The target is the UPF0223 protein from Bacillota.

Target sequence: MYDYPLDPSWSIDEITTVIALYNAVEKAYEGGIARHEFMNAYRAFTAIVDSQAMQKQLDRAFEKASSYSIYKVFKEAQKGVEWIQL

Starting nanobody (VHH) sequence, with both chains numbered sequentially: DVQLVESGGGLVQPGGSLRLSCAASGRTSRILISGWFRQAPGKAREFVVAILSGNITLDAVSLEGRFTISRDNAKNTVYLQINSLRPEDTAVYYCASDRKFSSETFSSPSGYAYWGQGTLVTVSS

All structures and effects on binding are computed predictions, and none has been measured experimentally.

## Variant 1: I31S + S53K

I31S + S53K scores far below the starting design, which remains the current lead. In that design, Ile31 in CDR1 rests against target Met1, while Ser53 in CDR2 contacts target Tyr4 and hydrogen-bonds to its backbone. The variant cannot be placed reliably on the target. Either the loss of a hydrophobic side chain or crowding by the long lysine could be responsible.

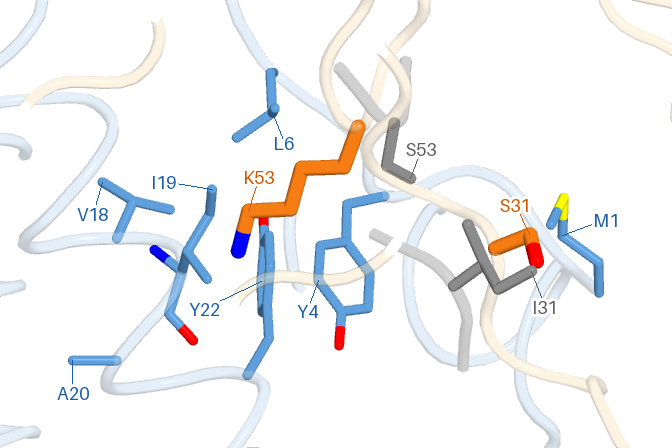
I31S + S53K, laid onto the earlier design's pose near target Met1 and Tyr4, with old side chains in gray, new ones in orange and target residues in blue. The close-ups each come from a single predicted structure, whose polar contacts are dashed; a bond that most other predictions lack is treated as absent in the text.

## Variant 2: F101K

With F101K, predicted binding is greatly reduced. Phe101 in CDR3 lies against Ile12 and Thr16 on a target helix, and with lysine in its place no dependable complex emerges. A flexible, charged side chain is probably a poor substitute for an aromatic ring on this largely nonpolar surface.

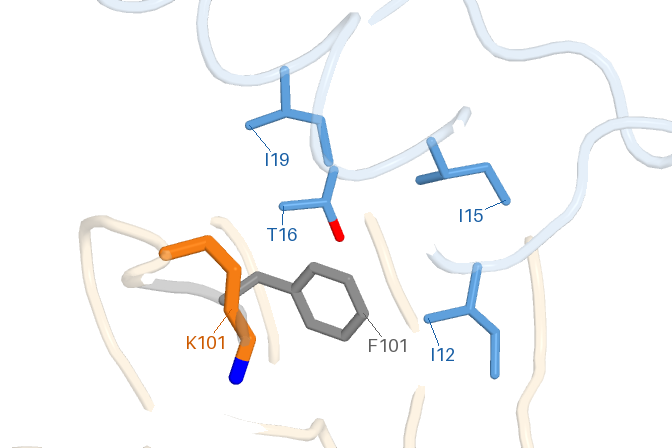
F101K beside target Ile12, Ile15, Thr16 and Ile19.

## Variant 3: L58Y

L58Y is predicted to strengthen binding, and the variant becomes the current lead. Leu58 in CDR2 only grazes target Ile12, whereas tyrosine settles against it, suggesting that the larger ring fills a gap. Elsewhere, binder Ser53 and Arg71 gain hydrogen bonds to the backbone of target Tyr2.

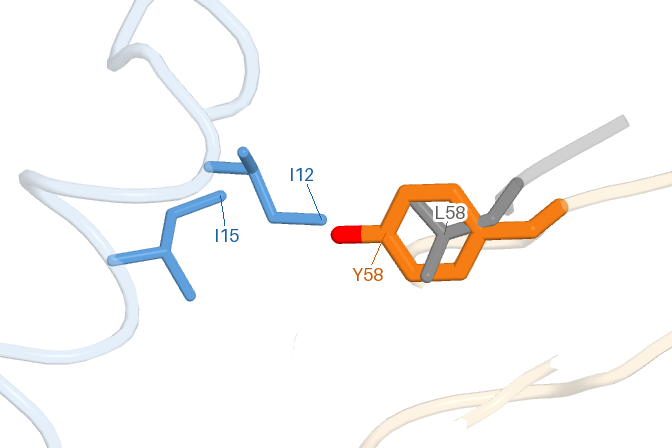
L58Y with target Ile12 and Ile15.

## Variant 4: L52M + Y58I

L52M + Y58I scores far below the current lead. Before the edits, binder Leu52 contacts target Leu6 and Ile19, and binder Tyr58 covers target Ile12. Afterward, the binding mode is uncertain. Both replacements are hydrophobic, so shape and reach may be the problem, although the two effects cannot be separated.

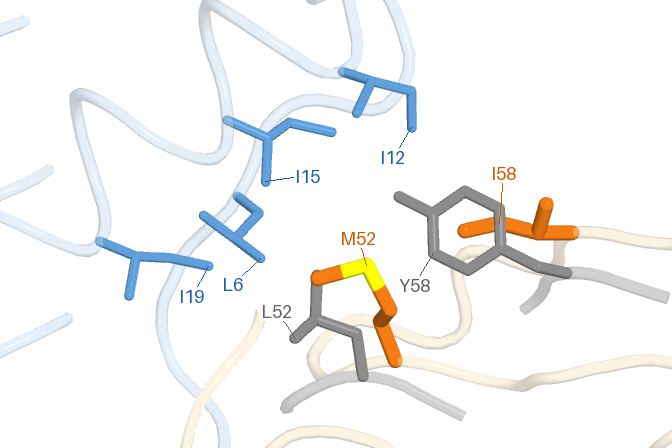
L52M + Y58I near target Leu6, Ile12, Ile15 and Ile19.

## Variant 5: S53L

S53L is predicted to weaken binding substantially. Leucine contacts target Met1 and Tyr4 but gives up the serine's hydrogen bonds to the backbone of target Tyr2 and Tyr4. The binder also loses the Ile31 contact with target Met1 and the hydrogen bonds from Gly54 to target Asp3 and from Arg71 to target Tyr2. A new hydrogen bond from binder Ser103 to target Asp13 does not compensate. The small hydroxyl side chain appears to help hold the target's N-terminal segment in place.

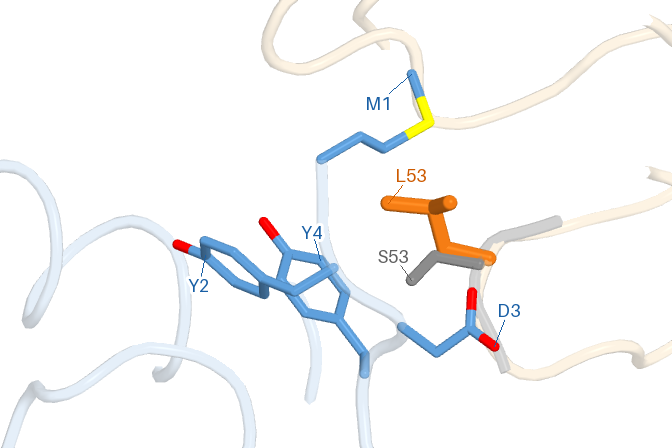
S53L alongside target Met1, Tyr2, Asp3 and Tyr4.

## Variant 6: L52V + I56V

Predicted binding is improved by L52V + I56V, and both edits are carried forward. Binder Val52 keeps only marginal contact with target Leu6 and Ile19, while Val56 preserves the isoleucine's contacts with target Leu6 and Ile15. Binder Asn55 gains a hydrogen bond to the target Leu6 backbone, Arg71 reaches target Met1, and Phe101 reaches target Ile19. In exchange, binder Ser53 loses its hydrogen bond to target Tyr2 and its packing against target Tyr4, and Gly54 loses its bond to target Asp3. The smaller side chains may together let the binder settle differently.

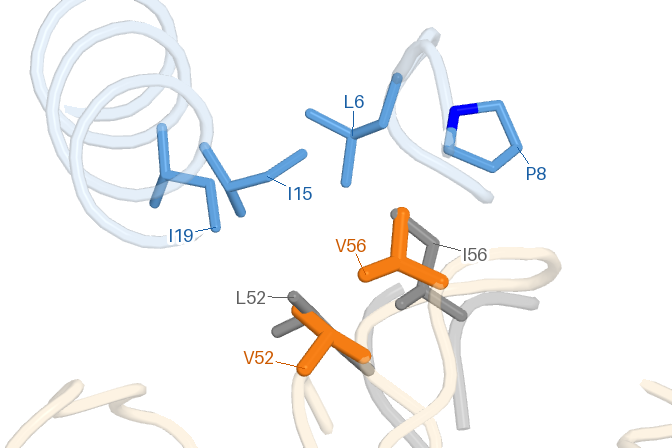
L52V + I56V with target Leu6, Pro8, Ile15 and Ile19.

## Variant 7: R30K + V56N

The R30K + V56N variant scores far below the current lead. Binder Arg30 forms salt bridges with target Glu26 and Glu30, but lysine keeps only the one to Glu30. Binder Asn56 still meets target Leu6 and Ile15, where burying a polar amide is probably costly. Binder Asn55 also loses its bond to the target Leu6 backbone, and Phe101 trades target Ile19 for Thr16. Either edit could account for the decline.

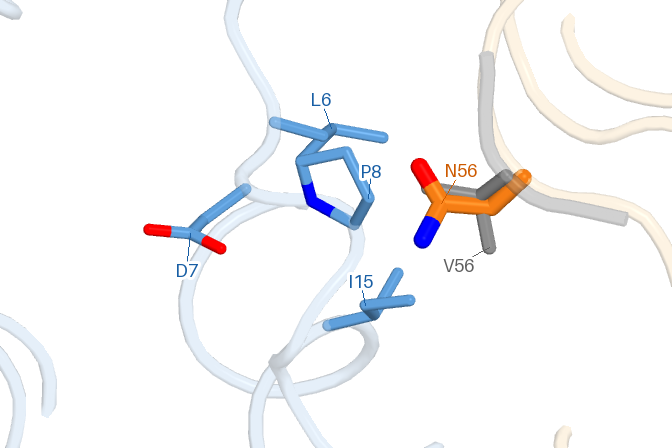
V56N near target Leu6, Asp7, Pro8 and Ile15.

## Variant 8: R30P + L32V + G54N + F106N

For R30P + L32V + G54N + F106N, predicted binding is sharply reduced. No reliable complex is obtained, so only the earlier contacts offer clues. The edits remove the arginine that pairs with target Glu26 and Glu30, shorten the leucine against target Tyr4 and Ile19, enlarge the glycine near target Asp3, and take an aromatic ring away from target Ile12. Their individual costs are unknown.

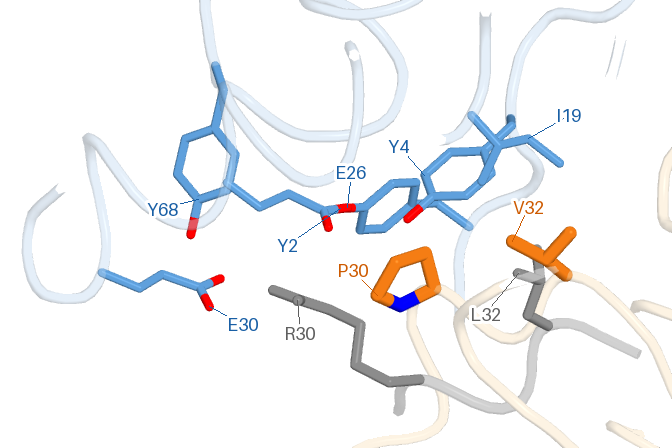
R30P + L32V with nearby target residues including Tyr4, Ile19, Glu26 and Glu30.

## Variant 9: Y58N

On its own, Y58N is predicted to weaken binding greatly. The ring that lies against target Ile12 gives way to a short polar amide, and the binder no longer adopts a well-defined position. Together with the gain from L58Y, this suggests that binder position 58 needs both reach and a broad nonpolar face.

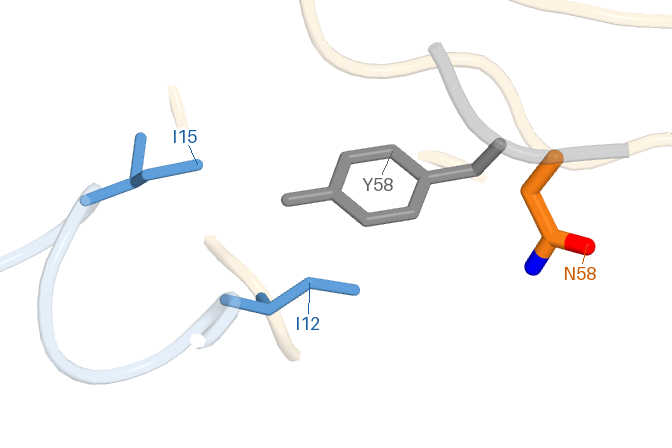
Y58N beside target Ile12 and Ile15.

## Variant 10: N55W + S103Q

N55W + S103Q scores far below the current lead. In the lead, binder Asn55 hydrogen-bonds to the target Leu6 backbone and Ser103 sits against target Ile12. The variant's placement is too uncertain to assign new contacts. Tryptophan probably cannot reproduce the asparagine's bonding geometry, and either larger side chain could crowd the interface.

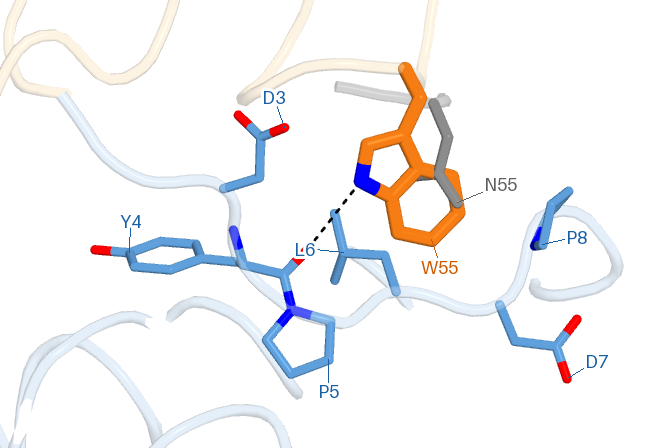
N55W alongside the target segment from Asp3 to Pro8.

## Variant 11: V56I + Y58L + S103P + S108K

Predicted binding is reduced with V56I + Y58L + S103P + S108K, so the current lead is retained. Binder Ile56 adds target Pro8 to the existing Leu6 and Ile15 contacts, Pro103 meets target Ile12 as serine does, and position 108 makes no lasting contact in either form. Binder Leu58, however, scarcely reaches target Ile12, and Phe101 loses target Ile19. Removal of the tyrosine is a plausible cause, given variant 3, but it is not isolated here.

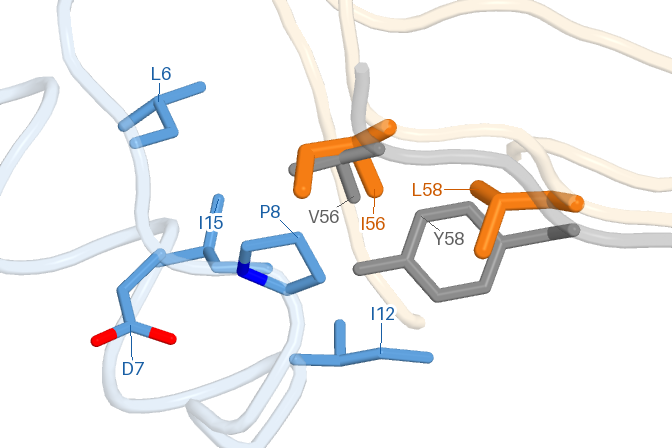
V56I + Y58L near target Leu6, Pro8, Ile12 and Ile15.

## Variant 12: S29N + S53M

S29N + S53M is predicted to weaken binding markedly. Binder Asn29 contacts target Tyr2 more fully than serine does, and Met53 lies against target Tyr2 and Tyr4, but the hydrogen bond from position 53 to the target Tyr4 backbone disappears. So do the bonds from binder Asn55 to target Leu6 and from Asn73 to target Asp3. Binder Asn76 loses target Met1, while Phe101 gains target Thr16. As with S53L, added packing seems a poor exchange for hydrogen bonds, though S29N may also contribute.

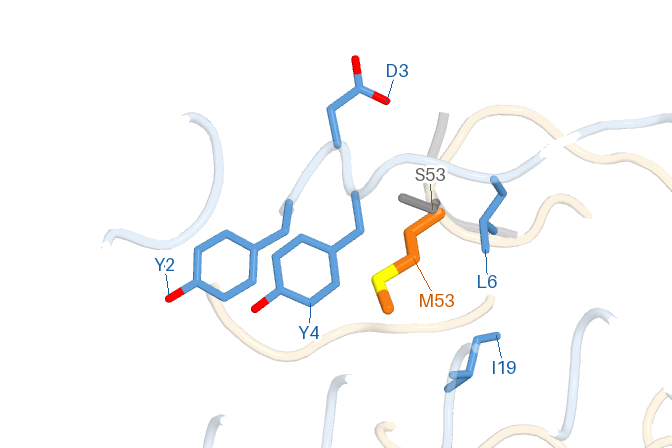
S53M with target Tyr2, Asp3, Tyr4, Leu6 and Ile19.

## Variant 13: S29F + S53Y + Y58W + S103F

The combination S29F + S53Y + Y58W + S103F scores far below the current lead. Aromatic rings replace the serines that skim target Met1 and Tyr2, bond to the target Tyr4 backbone and contact target Ile12, while the ring at binder position 58, also against Ile12, grows. No trustworthy binding mode results. Excess bulk is a reasonable explanation, but no single edit can be blamed.

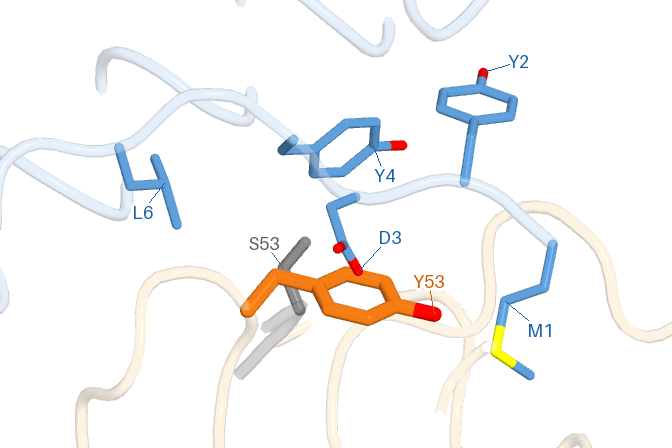
S53Y beside target Met1 to Tyr4 and Leu6.

## Variant 14: I33L + S103P

I33L + S103P scores above the current lead and replaces it. Binder position 33 has no persistent target contact before or after, and Pro103 keeps the serine's contact with target Ile12. The contacts do not explain the gain. Proline might stiffen CDR3, or leucine might adjust the binder's internal packing. S103P is also present in the lower-scoring variant 11, so its own effect remains unclear.

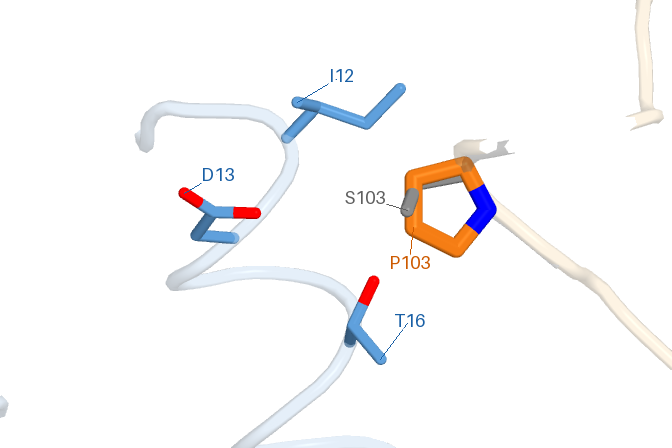
S103P near target Ile12, Asp13 and Thr16.

## Variant 15: S108K + S110E

With S108K + S110E, predicted binding is essentially unchanged, and the edits are not kept. Neither CDR3 position engages the target consistently, whether as serine or as a charged residue, which probably explains the tolerance.

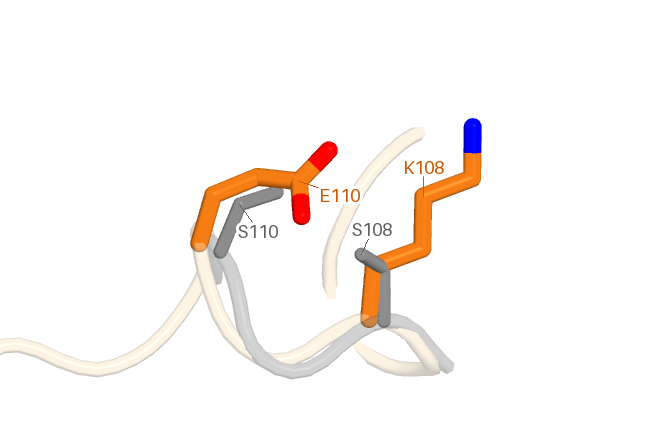
S108K + S110E, with no target residue close enough to be drawn.

## Variant 16: G54R + R99Y + S107N + S108K

G54R + R99Y + S107N + S108K is predicted to strengthen binding, and all four edits are kept. Binder Gly54 only brushes target Asp3, whereas Arg54 lies against it and forms a salt bridge. The three CDR3 positions remain without stable target contacts. Binder Ser29 and Ile31 gain backbone-to-backbone hydrogen bonds with target Tyr2, and Ser53 gains a hydrogen bond to target Asp3. Meanwhile, binder Arg71 and Asn73 release target Asp3, and Asn76 loses target Met1. Arg54 appears to take over as the aspartate's charge partner, possibly aligning the target's N-terminus with CDR1, but its contribution is not isolated.

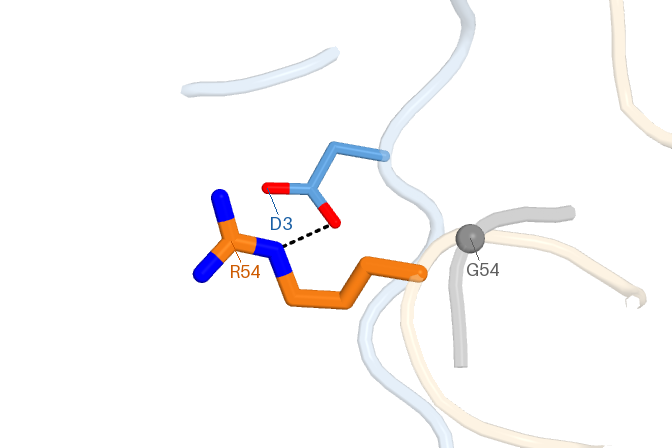
G54R with target Asp3.

## Best design and interface preferences

Variant 16 is the best design overall. It carries I33L + L52V + G54R + I56V + L58Y + R99Y + S103P + S107N + S108K, scores far above the starting design and has a confidently modeled interface.

Final sequence: DVQLVESGGGLVQPGGSLRLSCAASGRTSRILLSGWFRQAPGKAREFVVAIVSRNVTYDAVSLEGRFTISRDNAKNTVYLQINSLRPEDTAVYYCASDYKFSPETFNKPSGYAYWGQGTLVTVSS

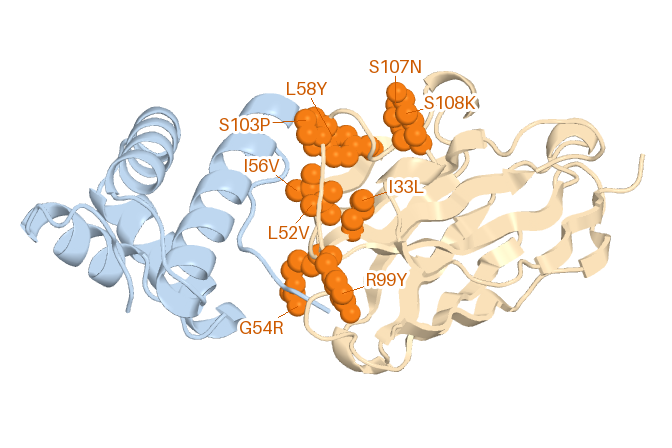
The whole final complex, with the target in pale blue, the binder in pale orange and side chains that differ from the start as orange spheres.

The predictions favor a binder that covers the target's hydrophobic helix face and adjoining loop with well-fitted, largely nonpolar side chains. Binder Tyr58, Phe101, Pro103 and Phe106 gather around target Ile12, with single edits supporting tyrosine at 58 and phenylalanine at 101. Binder Leu32 spans target Tyr4 and Ile19, and Val56 meets target Leu6, Pro8 and Ile15. Compact valines at binder positions 52 and 56 are favored as a pair.

Along the target's N-terminal segment, the predictions favor hydrogen bonds to the backbone, supplied by the binder's small Ser53, by Asn55 and Arg71, and by its main chain at positions 29 and 31. Binder Ile31, Arg71 and Val78 surround target Met1. Positive charges complete the modeled interface, with binder Arg30 paired to target Glu30 and Arg54 to target Asp3.

The clearest changes to avoid in the binder are a bulky residue at 53, a shorter side chain at 58 and lysine in place of the ring at 101. Replacing Arg30 or Asn55, or making position 56 polar, also appears unfavorable, although that evidence comes only from combined edits.